The binder covers a patch of Cor, a phage exclusion lipoprotein from Erwinia rhapontici, where strands and loops lie beside a helical stretch bearing both charged and hydrophobic side chains.

Target sequence: MEILRKSLLILVVVSSASCVTNTPPICHNTAHLSRGDYDIPIFDIRQGVNDKEYRSGSVFGYEWVKRGSFTYTGECDKLAYKVTQ

Starting antibody Fv: VH: EVQLQESGPSLVKPSQTLSLTCSVTGDSVSSRLWSWIRKFPGNKLEYMGYILSRGFIFYHPSLKSRISITRDTSKNQYYLQLNSVTTEDTATYYCARSILDYWGQGTSVTVSS VL: DIVLTQSPATLSVTPGDSVSLSCRASQSVSNNLHWYQQKSHESPRLLIKYATHLQSGIPSRFSGSGSGTDFTLSINSVETEDFGMYFCQQDDTEPYTFGGGTKLEIK

Computed backbone of the complex, before any changes:
């Protein structure tokens, strides 16, 4: 089982038995990384310990990423407020 | 490349319904926030509303009783419907993506008898 | 509704001048303030997002500053293609609103 890890020069790592879905993203966030701004597709939202977390594709490799890792979250935050406390 | 194109009538009579289509290429109408904006004579811009995933929709309160924004993911289009128009609805109408980083070319709509 | 007040309404300059355009919000919009340019017979174009971040493809002579209620768009050494309308827009609080615009024109 491989889970893609957040990194500045991330290589997408596809694990074996896939729970990867063809479900389209529900919104996009922006992450400012060493190579510039990245348009990050978001597939789901959950309540983390300290803040919302986004199921993030692209360079984040379909991992749960904390809201603070993004530069711009305004679009996705509209959906996030519905995620229960 | 992302492109948006508005289409619909350029002339609508008072009390009728204005219906516009935004055709999107290079991106998915199901995966982002998509907006309708209008520009009145005199350069006044109004943000009319947006549609987002999971049935999330916003309408400007002044339009809420007569506006509808919908989409068709199979055609990759989204739509504006504005009921009971008056001459005050005469404007150029734009569709736009997300933080308005891509705009259509705009379509001029005149409401006149 | 959050009112965005842009000043001046018109700014007449000679190419090569450096200028600043103001946008003031009636209440805090945090950094959820964006700047657009619209030339005659064209659609608006995003210049600056989230108050300070230059949009990809926009010349570096454009810059944005501010947060909360006071925002500035600066153009260092205006070029002839820069003349037109400039709008600020907030997406912090619904309904989202635009400023009344600043017209940048040749002197």
């Amino acid at each position: 089982m491989e889970i893609l890890r957040k990194s500045l020069l991330i290589l997408v790592v596809v694990s074996s038995a896939s729970c990867v879905t063809n479900t389209p993203p529900i919104c996009h966030n922006t992450a400012h990384l060493s190579r510039g701004d990245y348009d990050i597709p978001i597939f789901d939202i959950r309540q983390g310990v300290n803040d919302k977390e986004y199921r993030s594709g692209s360079v984040f490799g379909y991992e749960w990423v904390k809201r603070g890792s993004f530069t711009y979250t305004g679009e996705c935050d509209k959906l996030a407020y519905k995620v229960t406390q | 490349e992302v492109q948006l194109q508005e289409s619909g009538p350029s002339l609508v009579k008072p009390s009728q319904t204005l219906s516009l289509t935004c055709s999107v290429t290079g991106d998915s109408v199901s995966s982002r926030l998509w907006s309708w904006i209008r520009k009145f004579p005199g350069n006044k811009l109004e943000y009319m509303g947006y549609i987002l995933s999971r049935g999330f929709i916003f309408y400007h309160p002044s339009l809420k009783s007569r506006i509808s924004i919908t989409r068709d993911t199979s055609k990759n289009q989204y739509y504006l419907q504005l009921n009971s128009v008056t001459t005050e609805d005469t404007a150029t109408y734009y569709c736009a993506r997300s933080i308005l980083d891509y705009w259509g070319q705009g379509t001029s709509v005149t409401v006149s008898s | 509704d959050i009112v965005l007040t842009q000043s001046p309404a018109t700014l007449s300059v000679t190419p090569g001048d450096s200028v600043s355009l103001s946008c003031r919000a009636s209440q805090s919009v945090s950094n959820n303030l964006h700047w657009y340019q619209q030339k005659s017979h064209e659609s608006p174009r995003l210049l600056i997002k989230y108050a300070t971040h230059l949009q990809s493809g926009i010349p570096s002579r454009f810059s944005g500053s501010g947060s909360g209620t006071d925002f500035t768009l600066s153009i260092n050494s205006v070029e002839t293609e820069d003349f037109g309308m400039y709008f600020c827009q907030q997406d912090d609080t619904e309904p989202y609103t635009f400023g009344g615009g600043t017209k940048l024109e040749i002197k």

Binder residues are marked HC (heavy chain) or LC (light chain), and unmarked residues belong to Cor. Numbering runs sequentially along each chain. All structures and outcomes here come from computation, and none is measured.

## Trial 1: HC Leu33

What does HC L33H do to a leucine that rests against Cor's Glu75 and Lys78 and hydrogen-bonds to Glu75 through its backbone?

The variant is a far poorer predicted binder, so the starting design remains the current lead. No reliable pose emerges; a polar ring may fit this spot badly.

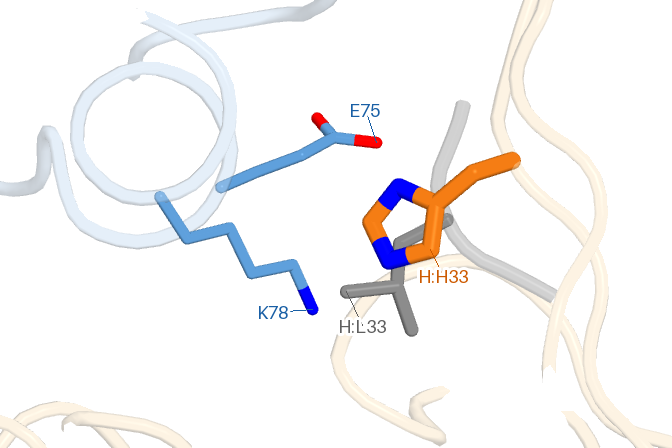
HC L33H is shown with the old side chain gray, the new one orange, and Cor's Glu75 and Lys78 blue. Only one of the repeated predictions is pictured each time, with dashes for its possible hydrogen bonds; the text goes by what most predictions agree on, which may be fewer bonds.

## Trial 2: HC Leu52 and LC Tyr50

HC Leu52 touches Glu75, Lys78 and Leu79, while LC Tyr50 touches Tyr72. How does HC L52I + LC Y50D fare?

Predicted binding is much poorer, and the complex cannot be modelled confidently. Either the altered branching or the new charge could disrupt packing.

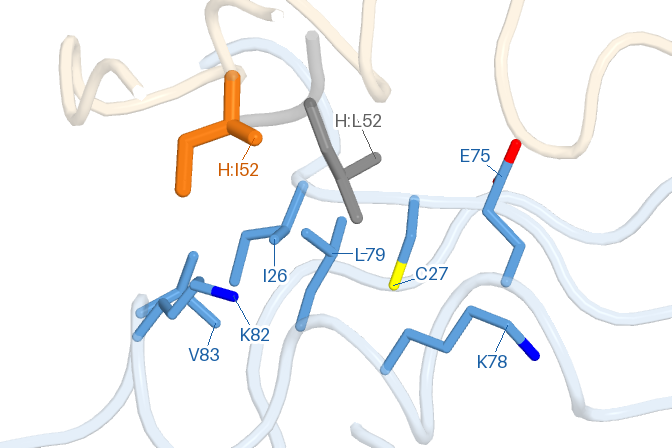
HC L52I appears with Cor's Glu75, Lys78 and Leu79.

## Trial 3: HC Ser98 and LC Tyr96

What follows from HC S98Y + LC Y96V, where the serine grazes Glu75 and the original tyrosine hydrogen-bonds to Lys78?

The pair makes a far poorer predicted binder, with no dependable pose. Crowding near Glu75 or lost contact with Lys78 may be responsible.

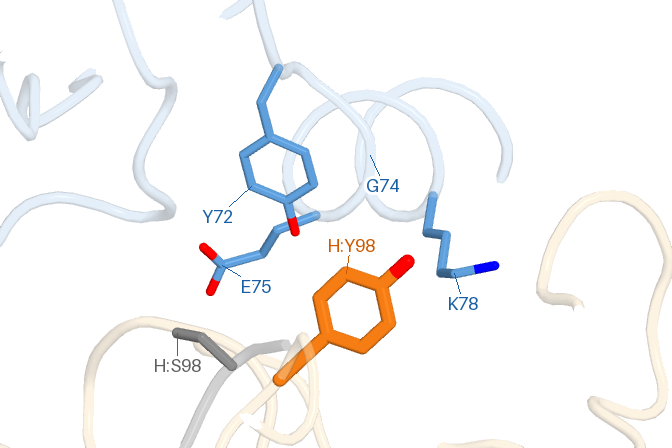
HC S98Y is drawn with Cor's Tyr72, Gly74, Glu75 and Lys78.

## Trial 4: HC Leu52

What if HC L52F replaces the leucine lying against Glu75, Lys78 and Leu79?

This is a better predicted binder and becomes the current lead. The ring keeps those partners and reaches Cys27, probably filling the space more fully. Among nearby shifts, HC Tyr50 moves from Lys78 to Lys82 and HC Phe56 gains Val83.

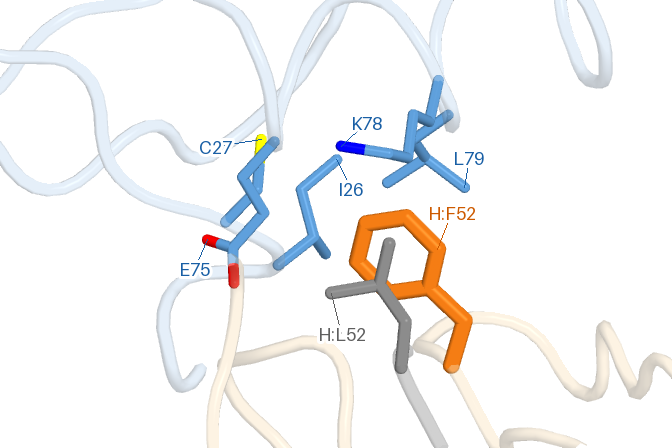
HC L52F sits among Cor's Cys27, Glu75, Lys78 and Leu79.

## Trial 5: HC Phe52 and HC Ser98

With that ring against Cys27 and the helix, and HC Ser98 now hydrogen-bonded to Glu75, what does HC F52D + HC S98N bring?

It brings much poorer predicted binding and no trustworthy pose. Aspartate could sacrifice packing and repel Glu75, though neither edit is isolated.

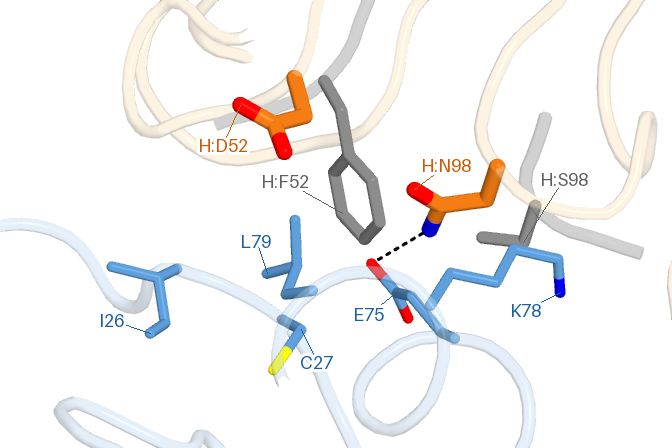
HC F52D + HC S98N is shown with Cor's Cys27, Glu75 and Leu79.

## Trial 6: HC Arg54

HC Arg54 forms a salt bridge with Asp44. What happens with HC R54H?

Predicted binding is about the same, and the current lead stays. Histidine settles against Ile26, which may offset the lost bridge.

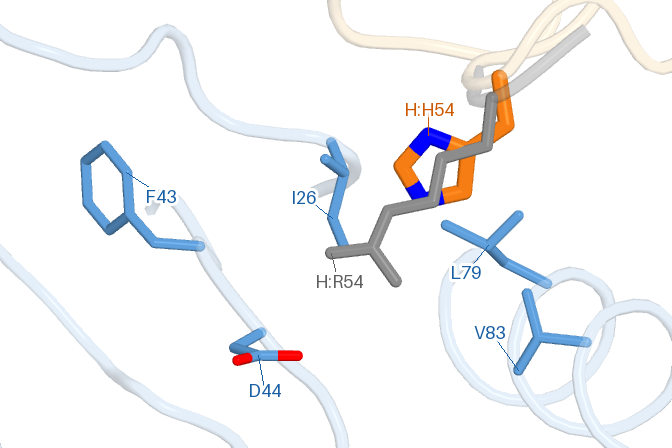
HC R54H appears with Cor's Ile26, Asp44 and Leu79.

## Trial 7: LC Tyr96

How does LC Y96Q fare, replacing a ring that now leans on Lys78?

The result is a far poorer predicted binder whose placement is uncertain. Flexible, polar glutamine may be a poor substitute beside the lysine's hydrocarbon stem.

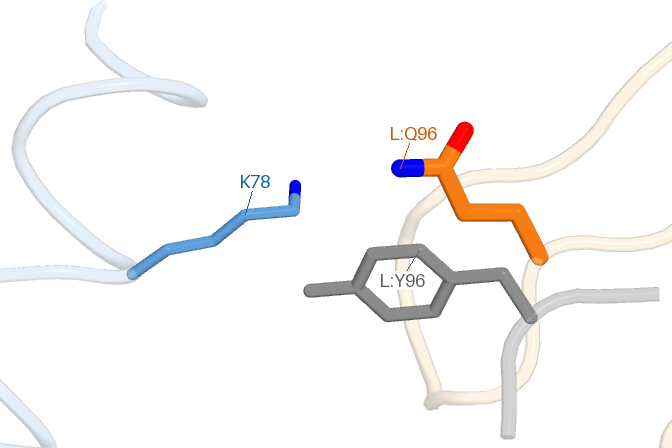
LC Y96Q is drawn with Cor's Lys78.

## Trial 8: LC Asp91

LC Asp91 lies against Lys78 in a salt bridge. What does lengthening it through LC D91E do?

Predicted binding becomes much poorer. Glutamate keeps both interactions, while HC Ser31 loses its hydrogen bond to the Pro25 backbone. These contacts do not readily explain so large a drop.

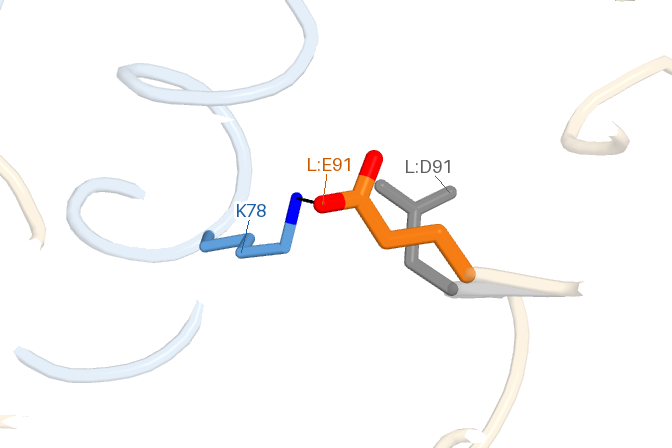
LC D91E is shown with Cor's Lys78.

## Trial 9: LC Tyr50

What comes of LC Y50F, given that the tyrosine touches Tyr72 and Gly74 and hydrogen-bonds to the Gly74 backbone?

A far poorer predicted binder results. Phenylalanine retains only Tyr72, and HC Ser31 loses hydrogen bonds to Pro25 and His28, although HC Arg32 gains one to His28. A ring here may need its hydroxyl to sit well.

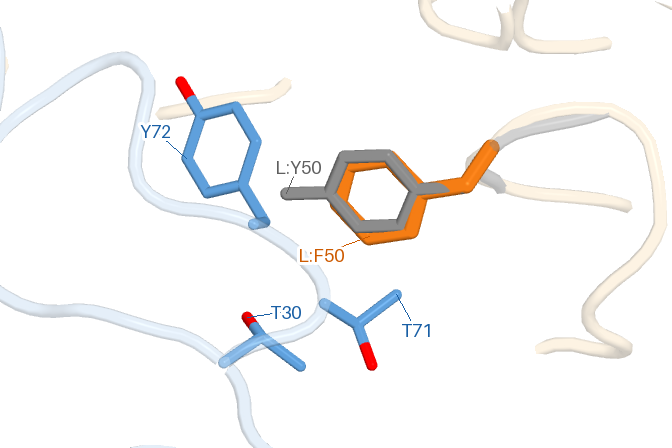
LC Y50F appears with Cor's Thr71 and Tyr72, the old binder overlaid on the new pose.

## Trial 10: HC Arg54

What if HC R54N puts an amide in place of the arginine paired with Asp44?

The design is a much poorer predicted binder. Asparagine touches Leu79, while HC Ser31 and HC Tyr50 lose hydrogen bonds. A small polar group probably packs too weakly to repay the lost bridge.

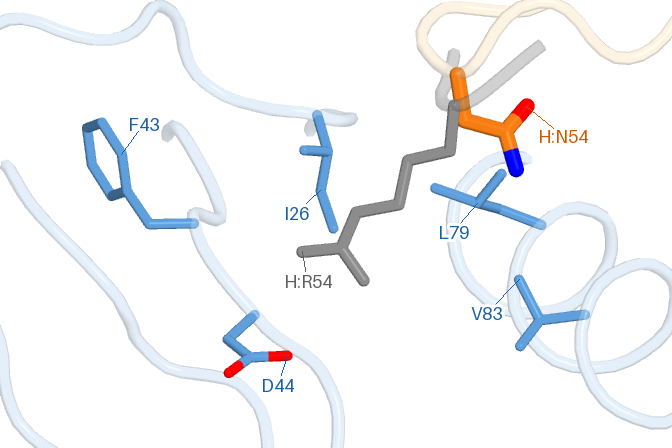
HC R54N is drawn with Cor's Ile26, Asp44 and Leu79.

## Trial 11: LC Tyr96

LC Y96G removes the ring resting on Lys78. How does the design respond?

It is a poorer predicted binder. Glycine makes no lasting contact, but HC Leu33, HC Tyr50 and LC Glu94 engage Lys78. That rearrangement may explain why glycine costs less than glutamine.

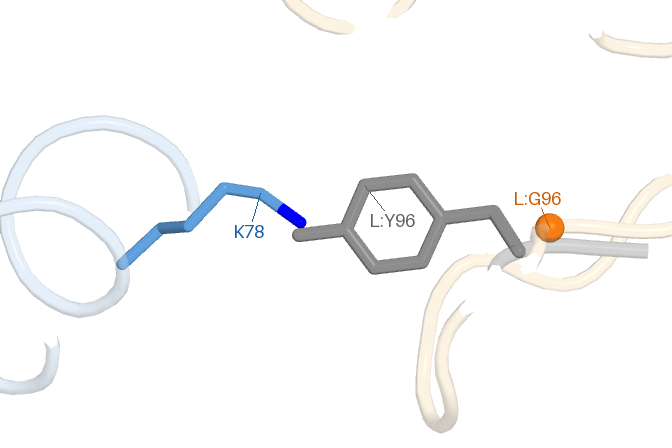
LC Y96G is shown with Cor's Lys78.

## Trial 12: HC Arg32

HC Arg32 touches His28 and Glu75 and forms a salt bridge with Asp39. What does HC R32D do?

Reversing the charge gives a far poorer predicted binder without a reliable pose. Repulsion from Asp39 and Glu75 is a likely cause.

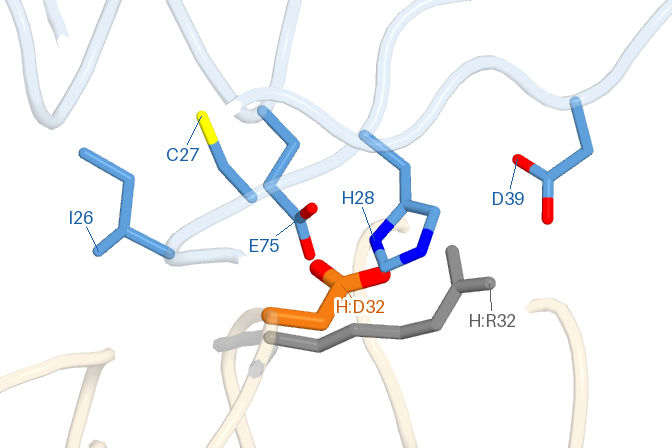
HC R32D, overlaid on the earlier pose, appears with Cor's His28, Asp39 and Glu75.

## Trial 13: HC Tyr50

What is the effect of HC Y50M, where the tyrosine touches and hydrogen-bonds to Lys82?

Predicted binding is poorer. Methionine meets Lys78 instead, and HC Phe52 loses Cys27 and Glu75, suggesting that the tyrosine also helps position that ring.

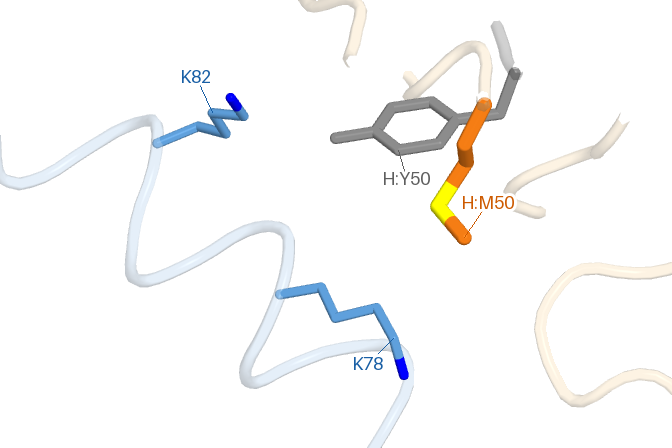
HC Y50M is drawn with Cor's Lys78 and Lys82.

## Trial 14: HC Arg54 and LC Tyr50

How does HC R54L + LC Y50V fare, replacing the arginine paired with Asp44 and the tyrosine against Tyr72 and Gly74?

Together they make a better predicted binder, and both enter the current lead. Leucine contacts Leu79, valine and HC Ile99 contact Tyr72, and LC His53 shifts from Tyr72 to Thr71. Hydrophobic packing may outweigh the lost polar bonds, but neither edit can be credited alone.

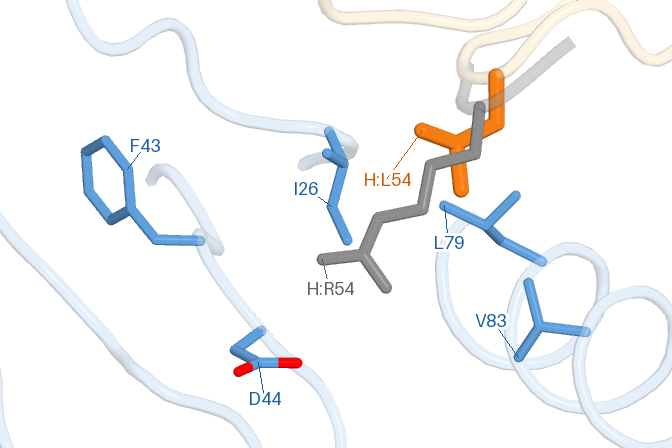
HC R54L is shown with Cor's Ile26, Asp44 and Leu79.

## Trial 15: HC Ser30

HC Ser30 only brushes Pro24 and Pro25. What follows from HC S30D?

Predicted binding is essentially unchanged, and the edit is not kept. Aspartate merely grazes Pro25, probably too peripheral to matter.

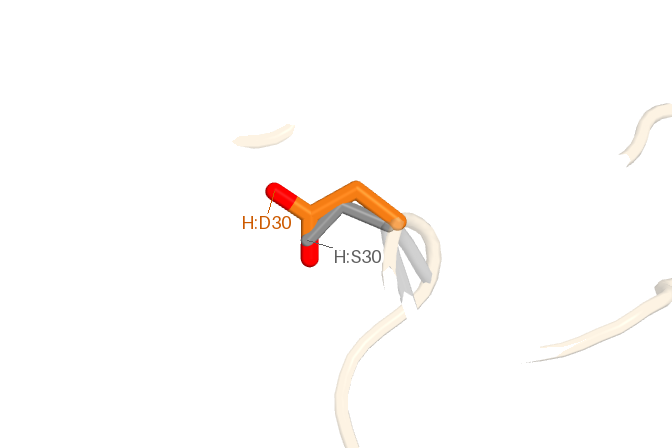
HC S30D appears with the old binder overlaid on the new pose and no Cor residue near enough to draw.

## Trial 16: HC Ser31 and HC Arg32

HC Ser31 touches Pro25 and makes backbone hydrogen bonds to Cys27 and His28, while HC Arg32 engages His28 and Asp39. What does HC S31M + HC R32H yield?

It yields a much poorer predicted binder that cannot be placed confidently. Methionine may crowd the strand, or histidine may fail to replace the salt bridge.

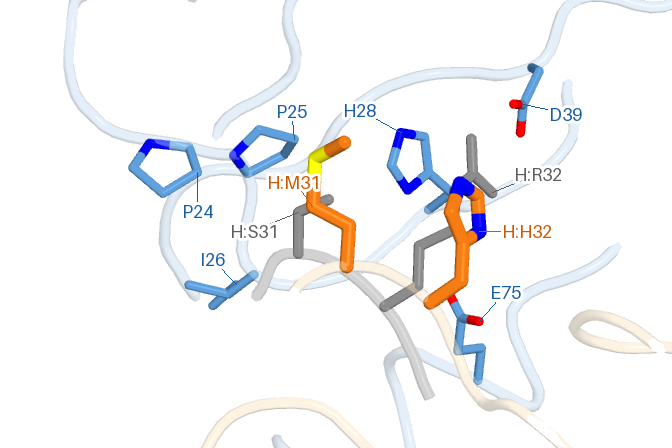
HC S31M + HC R32H is drawn with Cor's Pro25, His28 and Asp39.

## Trial 17: LC His53

What happens when LC H53Q replaces the histidine lying against Thr71?

The variant is a better predicted binder and takes over as the current lead. Glutamine keeps the contact and adds a hydrogen bond to the Thr71 backbone, the likely source of the gain.

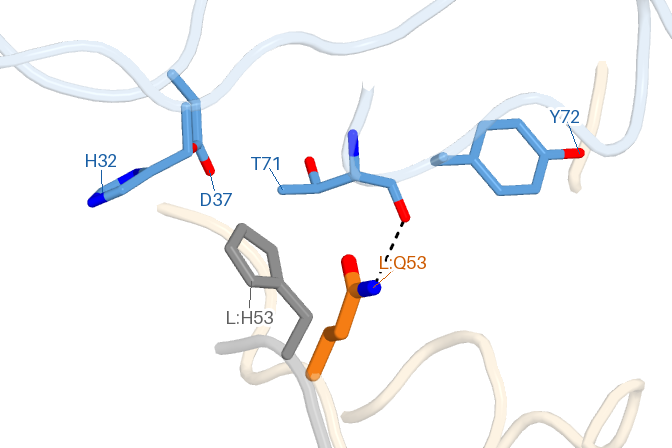
LC H53Q is shown with Cor's Thr71 and Tyr72.

## Trial 18: HC Phe56 and LC Ser56

HC Phe56 covers Leu79, Lys82 and Val83, while LC Ser56 skims Asp37. How does HC F56W + LC S56R fare?

Predicted binding is far poorer. Tryptophan keeps only Lys82, and arginine still hardly reaches Asp37. The larger ring may fit the helix badly, though the edits are not tested separately.

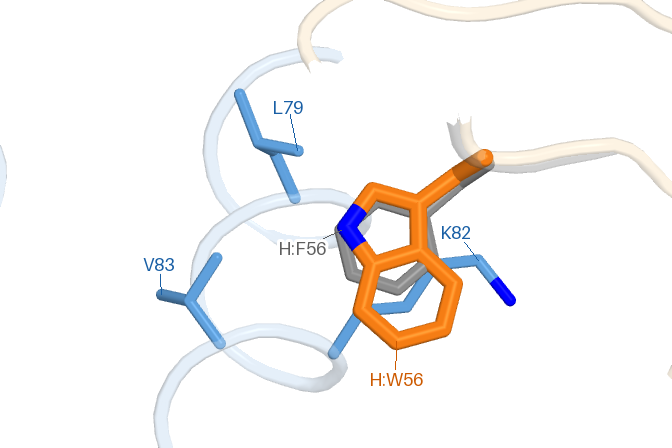
HC F56W appears with Cor's Leu79, Lys82 and Val83.

## The resulting design

The best design overall comes from trial 17 and carries HC L52F + HC R54L + LC Y50V + LC H53Q. It is a far better predicted binder than the start, with a confidently modelled interface.

Final sequence: VH: EVQLQESGPSLVKPSQTLSLTCSVTGDSVSSRLWSWIRKFPGNKLEYMGYIFSLGFIFYHPSLKSRISITRDTSKNQYYLQLNSVTTEDTATYYCARSILDYWGQGTSVTVSS VL: DIVLTQSPATLSVTPGDSVSLSCRASQSVSNNLHWYQQKSHESPRLLIKVATQLQSGIPSRFSGSGSGTDFTLSINSVETEDFGMYFCQQDDTEPYTFGGGTKLEIK

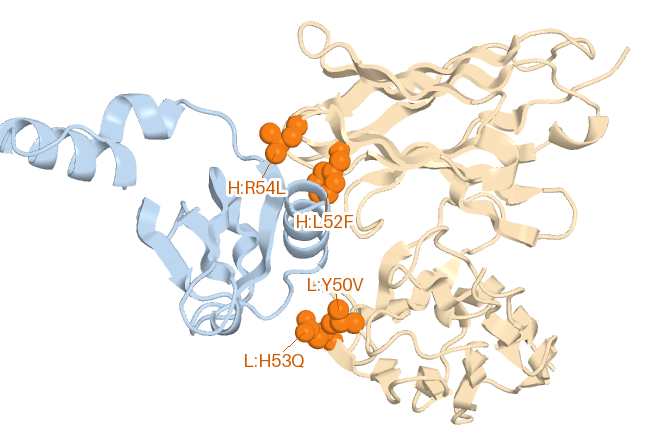
The whole complex shows Cor in pale blue and the binder in pale orange, with side chains changed from the start as orange spheres.

Against Cor's helix and neighbouring Ile26, the predictions favor well-fitted hydrophobic side chains: HC Leu33, HC Phe52, HC Phe56 and, on evidence from a paired edit, HC Leu54. Polar partners surround this core, with HC Ser98 meeting Glu75, LC Asp91 meeting Lys78 beside the LC Tyr96 ring, and HC Tyr50 and LC Glu94 meeting Lys82.

Along the strands, they favor small HC Ser31 for backbone pairing with Cys27 and positive HC Arg32 opposite Asp39. At the loop before the helix, they favor nonpolar LC Val50 and HC Ile99 against Tyr72, and the amide of LC Gln53 at the Thr71 backbone.

The predictions argue against acids at HC positions 32 and 52, histidine at HC 33, asparagine at HC 54, and removing the rings of HC Tyr50 or LC Tyr96. Even conservative edits such as LC D91E and LC Y50F can carry a large predicted cost.